# A nanobody against a DUF3006 protein: recognition at an acidic surface

A helix-borne glutamate stands out on this DUF3006 domain-containing protein from Bacillaceae, touched by several residues from two loops of the starting nanobody. Other acidic side chains lie nearby, alongside a small hydrophobic patch.

Target sequence: MIKLNVTTHSGDDDIIEVEAYDAKELEDKRNNNELESIAIGDNVYSRIDLKNIKRIREELEQLNEN

Starting nanobody: EVQLLESGGGLVQPGGSLRLSCAASGRTSSIFLTGWFRQAPGKGREFVATIYSSSGSPYYGDSVKGRFTISRDNSKNTAYLQMNSLRAEDTAVYYCAAATYLPTRLREAEQYNYWGQGTQVTVSS

Folding the sequences together gives this model.
């Protein structure tokens, strides 16, 4: 339903579909030094290798939730 | 690892209220979602509600919207399910569940990788 573009400093460029997206939740996990890895959908990422996590907007769709 | 402990179940009359608690311990910083599923005799597990651990964004099953409220106390790593206007159909074992990843389908029980032991809620006159 929602498409996320996850990129890494090591060169990954992934598209992951999730039912719901929460930017604050991902920001907090990314900034948490106690975590070595962050799992998004079926993919496991090194926390410090994560570059950008962006919602892909298709056909002028707008995020309406919280 | 993560351990979950439910409490607050019991016997209540129709129209009454109960509040369930789910206390998480262990490596709780990896938890994305904490939620509740329920299982009535002879049925599979039904999604009740879930909440993001940091943002507090809640999601509800259709059968409980407007009657149940999920919330969290971050200082205690504890999620709460306030159940109001209870009906006989709400009778079930309620299980707390946690996902330590961002799931693709947050309403599906198989997406949750840690589970509590369950607490019985019985709604009967």

Residues are numbered sequentially along each chain, without an antibody numbering scheme. All structures and outcomes here are computed, and experiments could tell a different story.

That glutamate is the target's Glu25. The binder's CDR2 loop hydrogen-bonds to it and to Asp22 and Asp28, while Phe32 of CDR1 rests against target Glu25, Leu26, Lys29 and Ile38. In CDR3, Leu102 meets the target's Val18, Leu26 and Ile40, and Arg107 forms a salt bridge with target Glu19. Every mutation is in the binder, and each mutant is compared with its parent, the best design up to that point.

## Tyr52Phe + Ser57Asn

Tyr52Phe + Ser57Asn is expected to raise affinity for the target. Removing the hydroxyl at CDR2 position 52 costs a hydrogen bond to the backbone of target Ala20, but the ring now packs on that alanine as well as Asp22 and Glu25. Asn57 preserves the serine's hydrogen bond to target Asp22. Nonpolar contact may suit this spot better, though neither mutation is tested alone. This mutant becomes the parent.

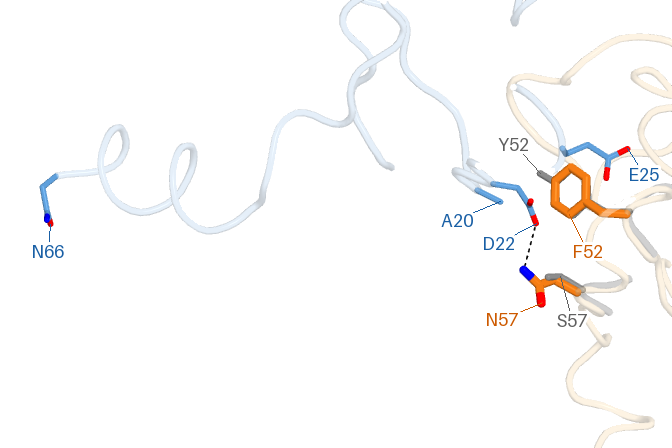
Tyr52Phe + Ser57Asn beside target Ala20, Asp22 and Glu25, with old side chains gray, new ones orange and target residues blue. Throughout, dashed lines are the polar contacts of just the one model drawn; the discussion ignores those that don't recur across predictions.

## Asn57Ala + Tyr101Leu

With Asn57Ala + Tyr101Leu, predicted binding is about as strong as in the parent. Alanine cannot keep the hydrogen bond to target Asp22, while Leu101 in CDR3 covers target Ala39 as the tyrosine does. Unless the effects cancel, neither that bond nor the ring seems essential. The parent is retained.

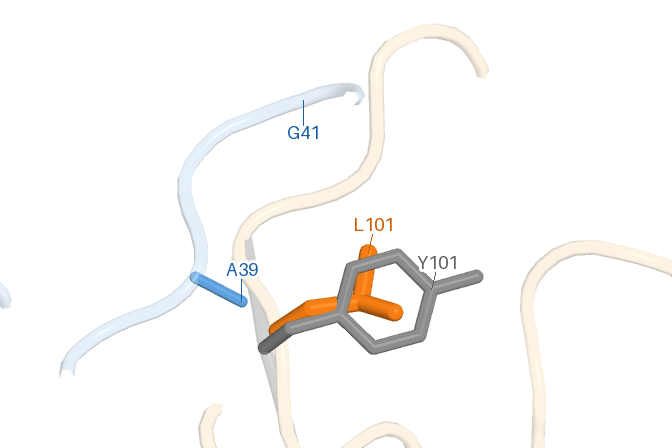
Tyr101Leu near target Ala39 and Gly41.

## Phe32Asn + Leu106Lys

Swap in Phe32Asn + Leu106Lys and the nanobody is predicted to bind far more weakly. No reliable complex emerges, so the new contacts are unknown. In the parent, Phe32 lies on target Glu25, Leu26 and Lys29, and the backbone of CDR3 Leu106 bonds to target Glu19. Losing either hydrophobic side chain could be responsible, and both mutations are dropped.

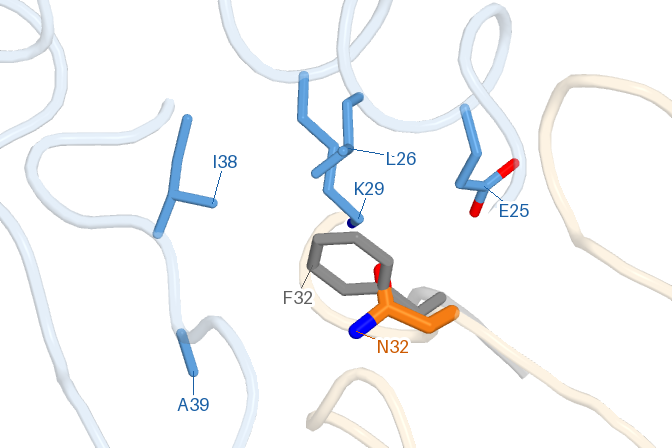
Phe32Asn with target Glu25, Leu26, Lys29 and Ile38.

## Phe32Asp + Arg107His

The prediction for Phe32Asp + Arg107His is a large loss of binding. Again the model cannot place the nanobody with confidence. Aspartate would put a negative charge where the ring lies against target Glu25 and Leu26. Histidine, shorter than arginine and mostly neutral, is probably a poorer partner for target Glu19. The parent stands.

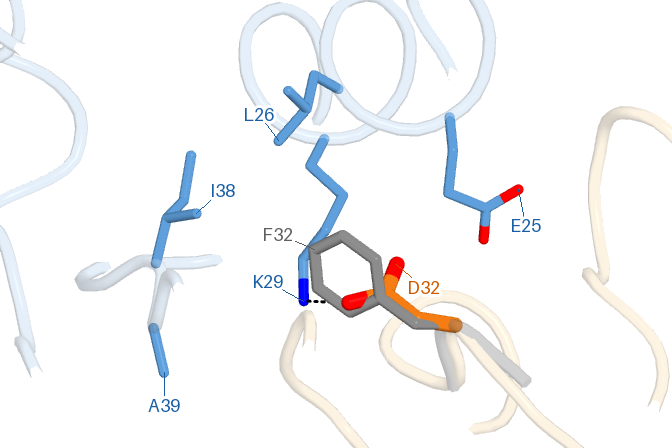
Phe32Asp with target Glu25, Leu26, Lys29 and Ile38.

## Ser30Tyr + Arg105Pro

Predicted affinity is compromised by Ser30Tyr + Arg105Pro. CDR1 Ser30 scarcely reaches the target, whereas tyrosine packs on target Leu35 and hydrogen-bonds to the backbone of Glu36. In CDR3, however, Pro105 gives up most of the arginine's contact with target Glu19. Losing a positive charge there, or constraining the loop, may outweigh the new contacts. Neither mutation is kept.

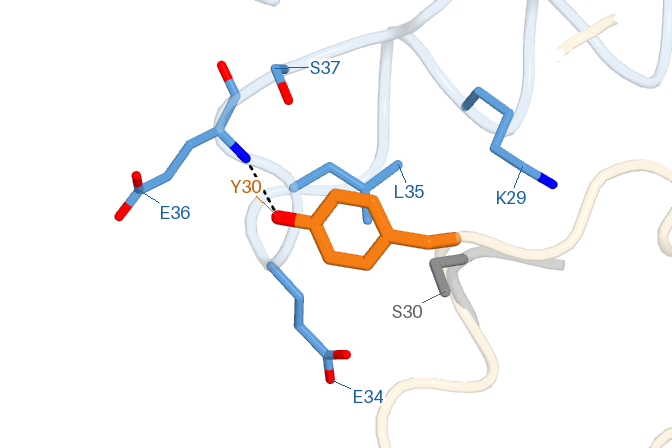
Ser30Tyr near target Lys29, Leu35 and Glu36.

## Ser54Trp + Arg105Glu

Ser54Trp + Arg105Glu is expected to lower affinity. Tryptophan in CDR2 extends the packing on target Glu25 and Asp28 to Lys24, but loses the serine's hydrogen bond to Asp28. Glu105 makes little contact with target Glu19, plausibly because like charges repel. Both changes remove a good partner for a carboxylate, and the parent is unchanged.

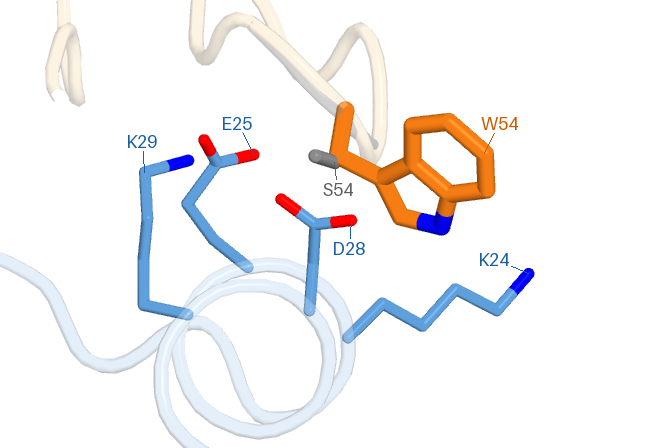
Ser54Trp against target Lys24, Glu25, Asp28 and Lys29.

## Phe32Tyr + Ser55Trp

In the Phe32Tyr + Ser55Trp mutant, modelled binding is weaker than in the parent. Tyr32 still touches target Glu25 and Lys29 but leaves Leu26. Trp55 in CDR2 spreads over target Asp22, Ala23 and Lys24, yet it bonds to Asp22 only through its backbone and loses the backbone bond to Glu25. The added bulk may disturb the fit of CDR2. This pair is set aside.

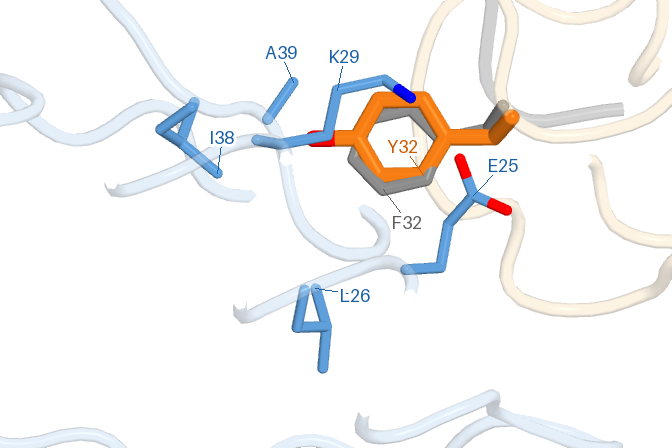
Phe32Tyr with target Glu25, Leu26, Lys29 and Ile38.

## Ser53Asn + Leu106Tyr

Swap in Ser53Asn + Leu106Tyr and the nanobody becomes a stronger binder in the model. Asn53 in CDR2 keeps the backbone hydrogen bond to target Glu25. Tyr106 keeps its own to target Glu19 and adds packing on Glu19 and Ala20, the kind of broad contact a flat ring can offer. Elsewhere, binder Arg27 bonds to the backbone of target Glu34 and binder Ser29 to target Asn32, so the gain may have several sources. This mutant is the new parent.

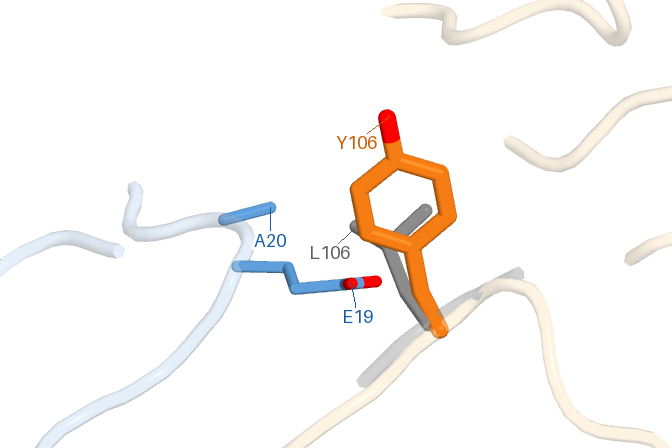
Leu106Tyr beside target Glu19 and Ala20.

## Ser54Thr + Tyr101Leu

The prediction for Ser54Thr + Tyr101Leu is a gain in binding. Threonine retains the serine's contacts with target Glu25 and Asp28 and adds a side-chain hydrogen bond to Glu25. Its methyl branch may help orient the hydroxyl between the two acids. Leu101 again takes over the packing on target Ala39. Its earlier appearance in a neutral pair hints that Thr54 matters more, without proving it. Both mutations are carried forward.

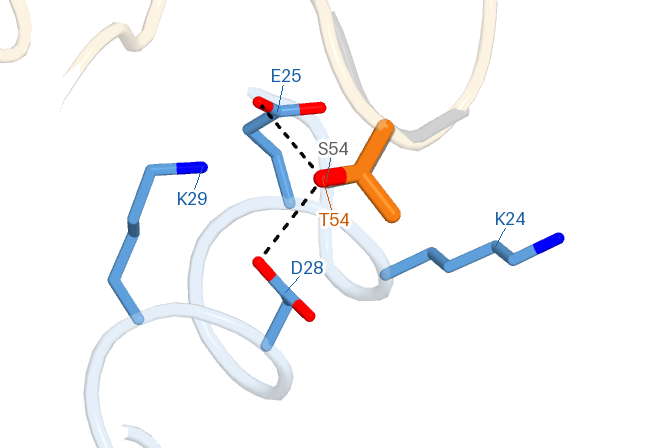
Ser54Thr among target Lys24, Glu25, Asp28 and Lys29.

## Thr54Gly + Leu102Phe

Predicted affinity is severely compromised by Thr54Gly + Leu102Phe. Glycine keeps only the backbone bond to target Glu25. Phe102 retains the leucine's backbone bonds to target Ala39 and Gly41 and its packing on Val18 and Ile40, and also reaches Ala20, Tyr21, Asp22 and Leu26. Meanwhile the hydrogen bonds of binder Arg27 and Ser29 disappear. The missing hydroxyl may be costly, or the larger ring may shift the nanobody. The parent stays.

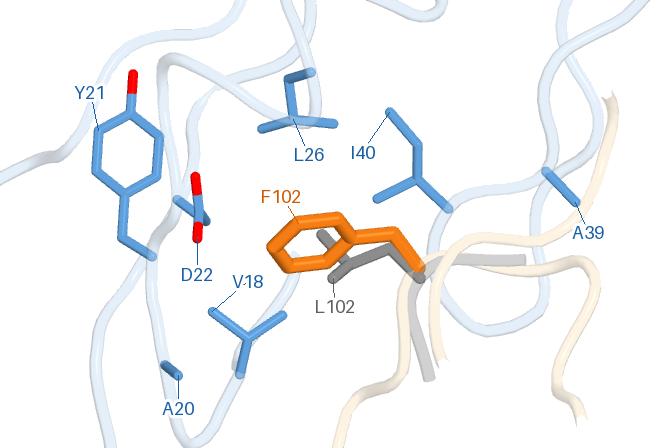
Leu102Phe among target Val18, Ala20, Tyr21, Leu26 and Ile40.

## Phe52Ser + Tyr106Phe

Phe52Ser + Tyr106Phe is expected to lower affinity sharply. The model finds no trustworthy binding arrangement. Serine is too small to reproduce the packing of Phe52 across target Ala20, Tyr21, Asp22 and Glu25. That seems a likelier cause than the loss of a hydroxyl from the ring beside target Glu19, but the two are not separated. Both are discarded.

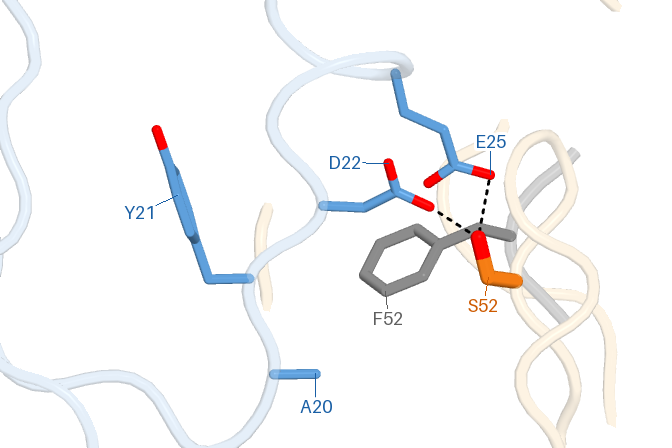
Phe52Ser with target Ala20, Tyr21, Asp22 and Glu25.

## Ser29Leu + Phe32Trp

In the Ser29Leu + Phe32Trp mutant, predicted binding is weaker than in the parent. Leu29 in CDR1 loses the hydrogen bond to target Asn32 and only grazes the surface. Trp32 keeps the packing on target Leu26 and Lys29 and adds Glu25 and Ile38. The wider contact apparently fails to repay the lost bond, or is itself a poorer fit. The parent is retained.

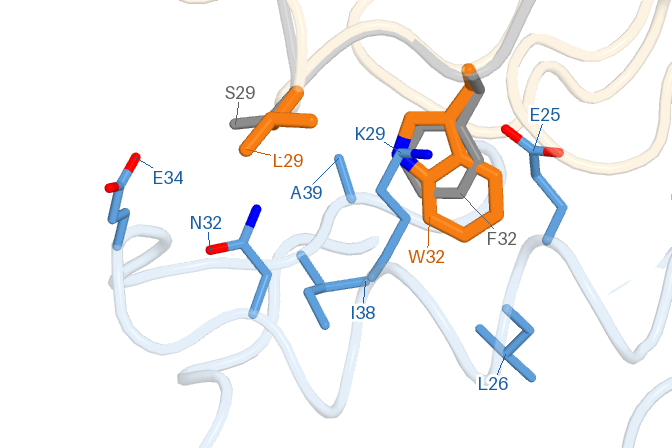
Ser29Leu + Phe32Trp near target Leu26, Lys29, Asn32 and Ile38.

## Phe32Tyr + Tyr106Ile

Swap in Phe32Tyr + Tyr106Ile and the nanobody is predicted to be a much weaker binder. This time Tyr32 keeps contact with target Leu26 and Lys29 and also touches Glu25. Ile106 holds its backbone bond to target Glu19 but packs only on Ala20. Binder Arg107 loses its salt bridge to Glu19, and binder Arg27 its bond to target Glu34. A loosened hold on Glu19 may contribute, and neither mutation is adopted.

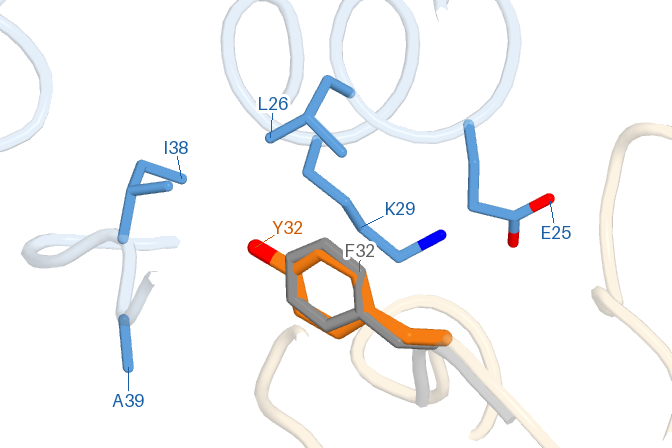
Phe32Tyr beside target Glu25, Leu26, Lys29 and Ile38.

## Tyr106Lys + Arg107Asp

The prediction for Tyr106Lys + Arg107Asp is a large loss of binding. Lys106 forms a salt bridge with target Glu19 but gives up the ring's packing on it. Asp107 replaces the existing salt bridge with a negative charge close to that same glutamate. Repulsion and lost packing probably outweigh the new ion pair. The parent stands.

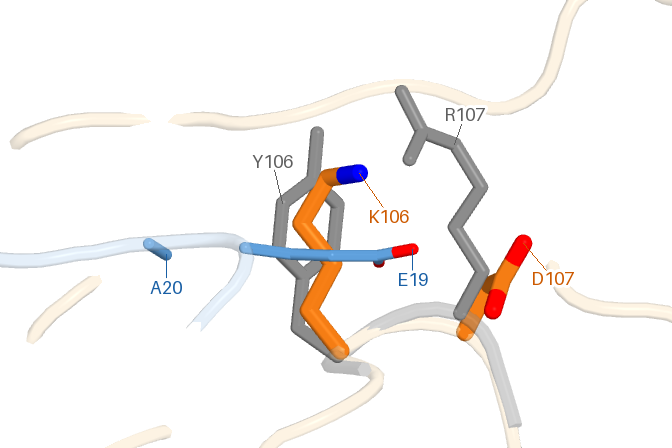
Tyr106Lys + Arg107Asp beside target Glu19 and Ala20.

## Phe52Tyr + Tyr106Gly

Predicted affinity is badly compromised by Phe52Tyr + Tyr106Gly. No dependable complex is obtained. Tyr52 fits beside target Ala20 in the starting design, so it seems unlikely to account for this alone. Glycine removes the side chain covering target Glu19 and Ala20 and may make CDR3 more flexible. The pair is dropped.

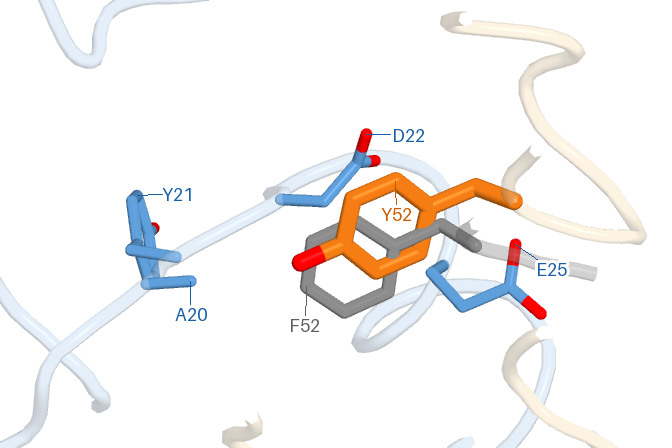
Phe52Tyr with target Ala20, Tyr21, Asp22 and Glu25.

## Ser29Trp + Phe52His

Ser29Trp + Phe52His is expected to lower affinity greatly. Trp29 trades the hydrogen bond to target Asn32 for packing on Glu34 and Leu35, and binder Arg27 loses its bond to Glu34. The smaller, more polar His52 keeps contact with target Ala20 and Asp22 but loses Tyr21 and Glu25. Either change could be harmful, and the parent is kept.

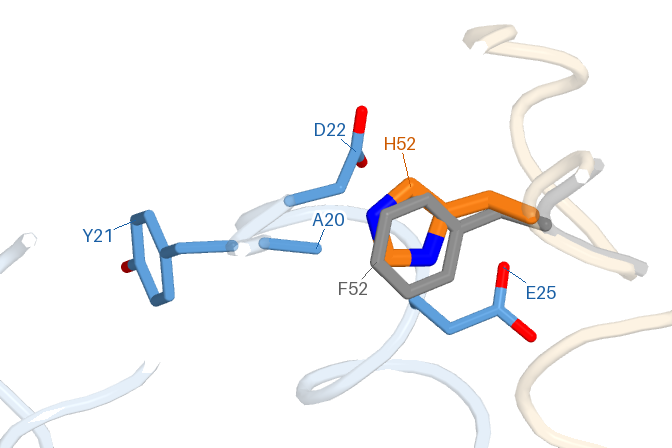
Phe52His with target Ala20, Tyr21, Asp22 and Glu25.

## The resulting nanobody

The best design carries Tyr52Phe + Ser53Asn + Ser54Thr + Ser57Asn + Tyr101Leu + Leu106Tyr. It is predicted to bind far better than the starting nanobody, through a confidently modelled interface.

Final sequence: EVQLLESGGGLVQPGGSLRLSCAASGRTSSIFLTGWFRQAPGKGREFVATIFNTSGNPYYGDSVKGRFTISRDNSKNTAYLQMNSLRAEDTAVYYCAAATLLPTRYREAEQYNYWGQGTQVTVSS

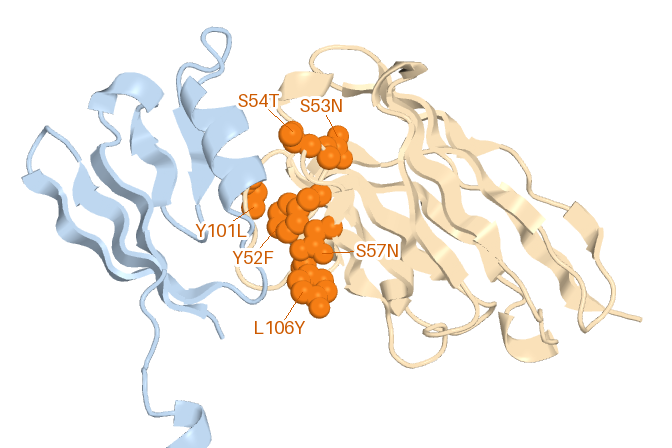
The final complex, with the target pale blue, the binder pale orange and the side chains that differ from the start as orange spheres.

## What this target wants

Because the mutations come in pairs, preferences at single positions remain inferences. The predictions favor phenylalanine at binder position 32, against target Leu26 and Lys29, and at 52, across Ala20, Tyr21, Asp22 and Glu25. They favor leucine at 102, where the backbone pairs with target Ala39 and Gly41. Binder positions 57 and 101 appear more tolerant.

At the polar contacts, the predictions favor small hydroxyl-bearing side chains on the binder: Thr54 for target Glu25 and Asp28, Ser55 for Asp22, and Ser29 for Asn32. Target Glu19 is best served by tyrosine at binder position 106, flanked by arginines at 105 and 107.

The models argue against placing acids near target Glu19, shrinking the rings at binder positions 32, 52 and 106, or trading hydrogen bonds for bulk. On this surface, a side chain that touches more residues often belongs to a design predicted to bind less well.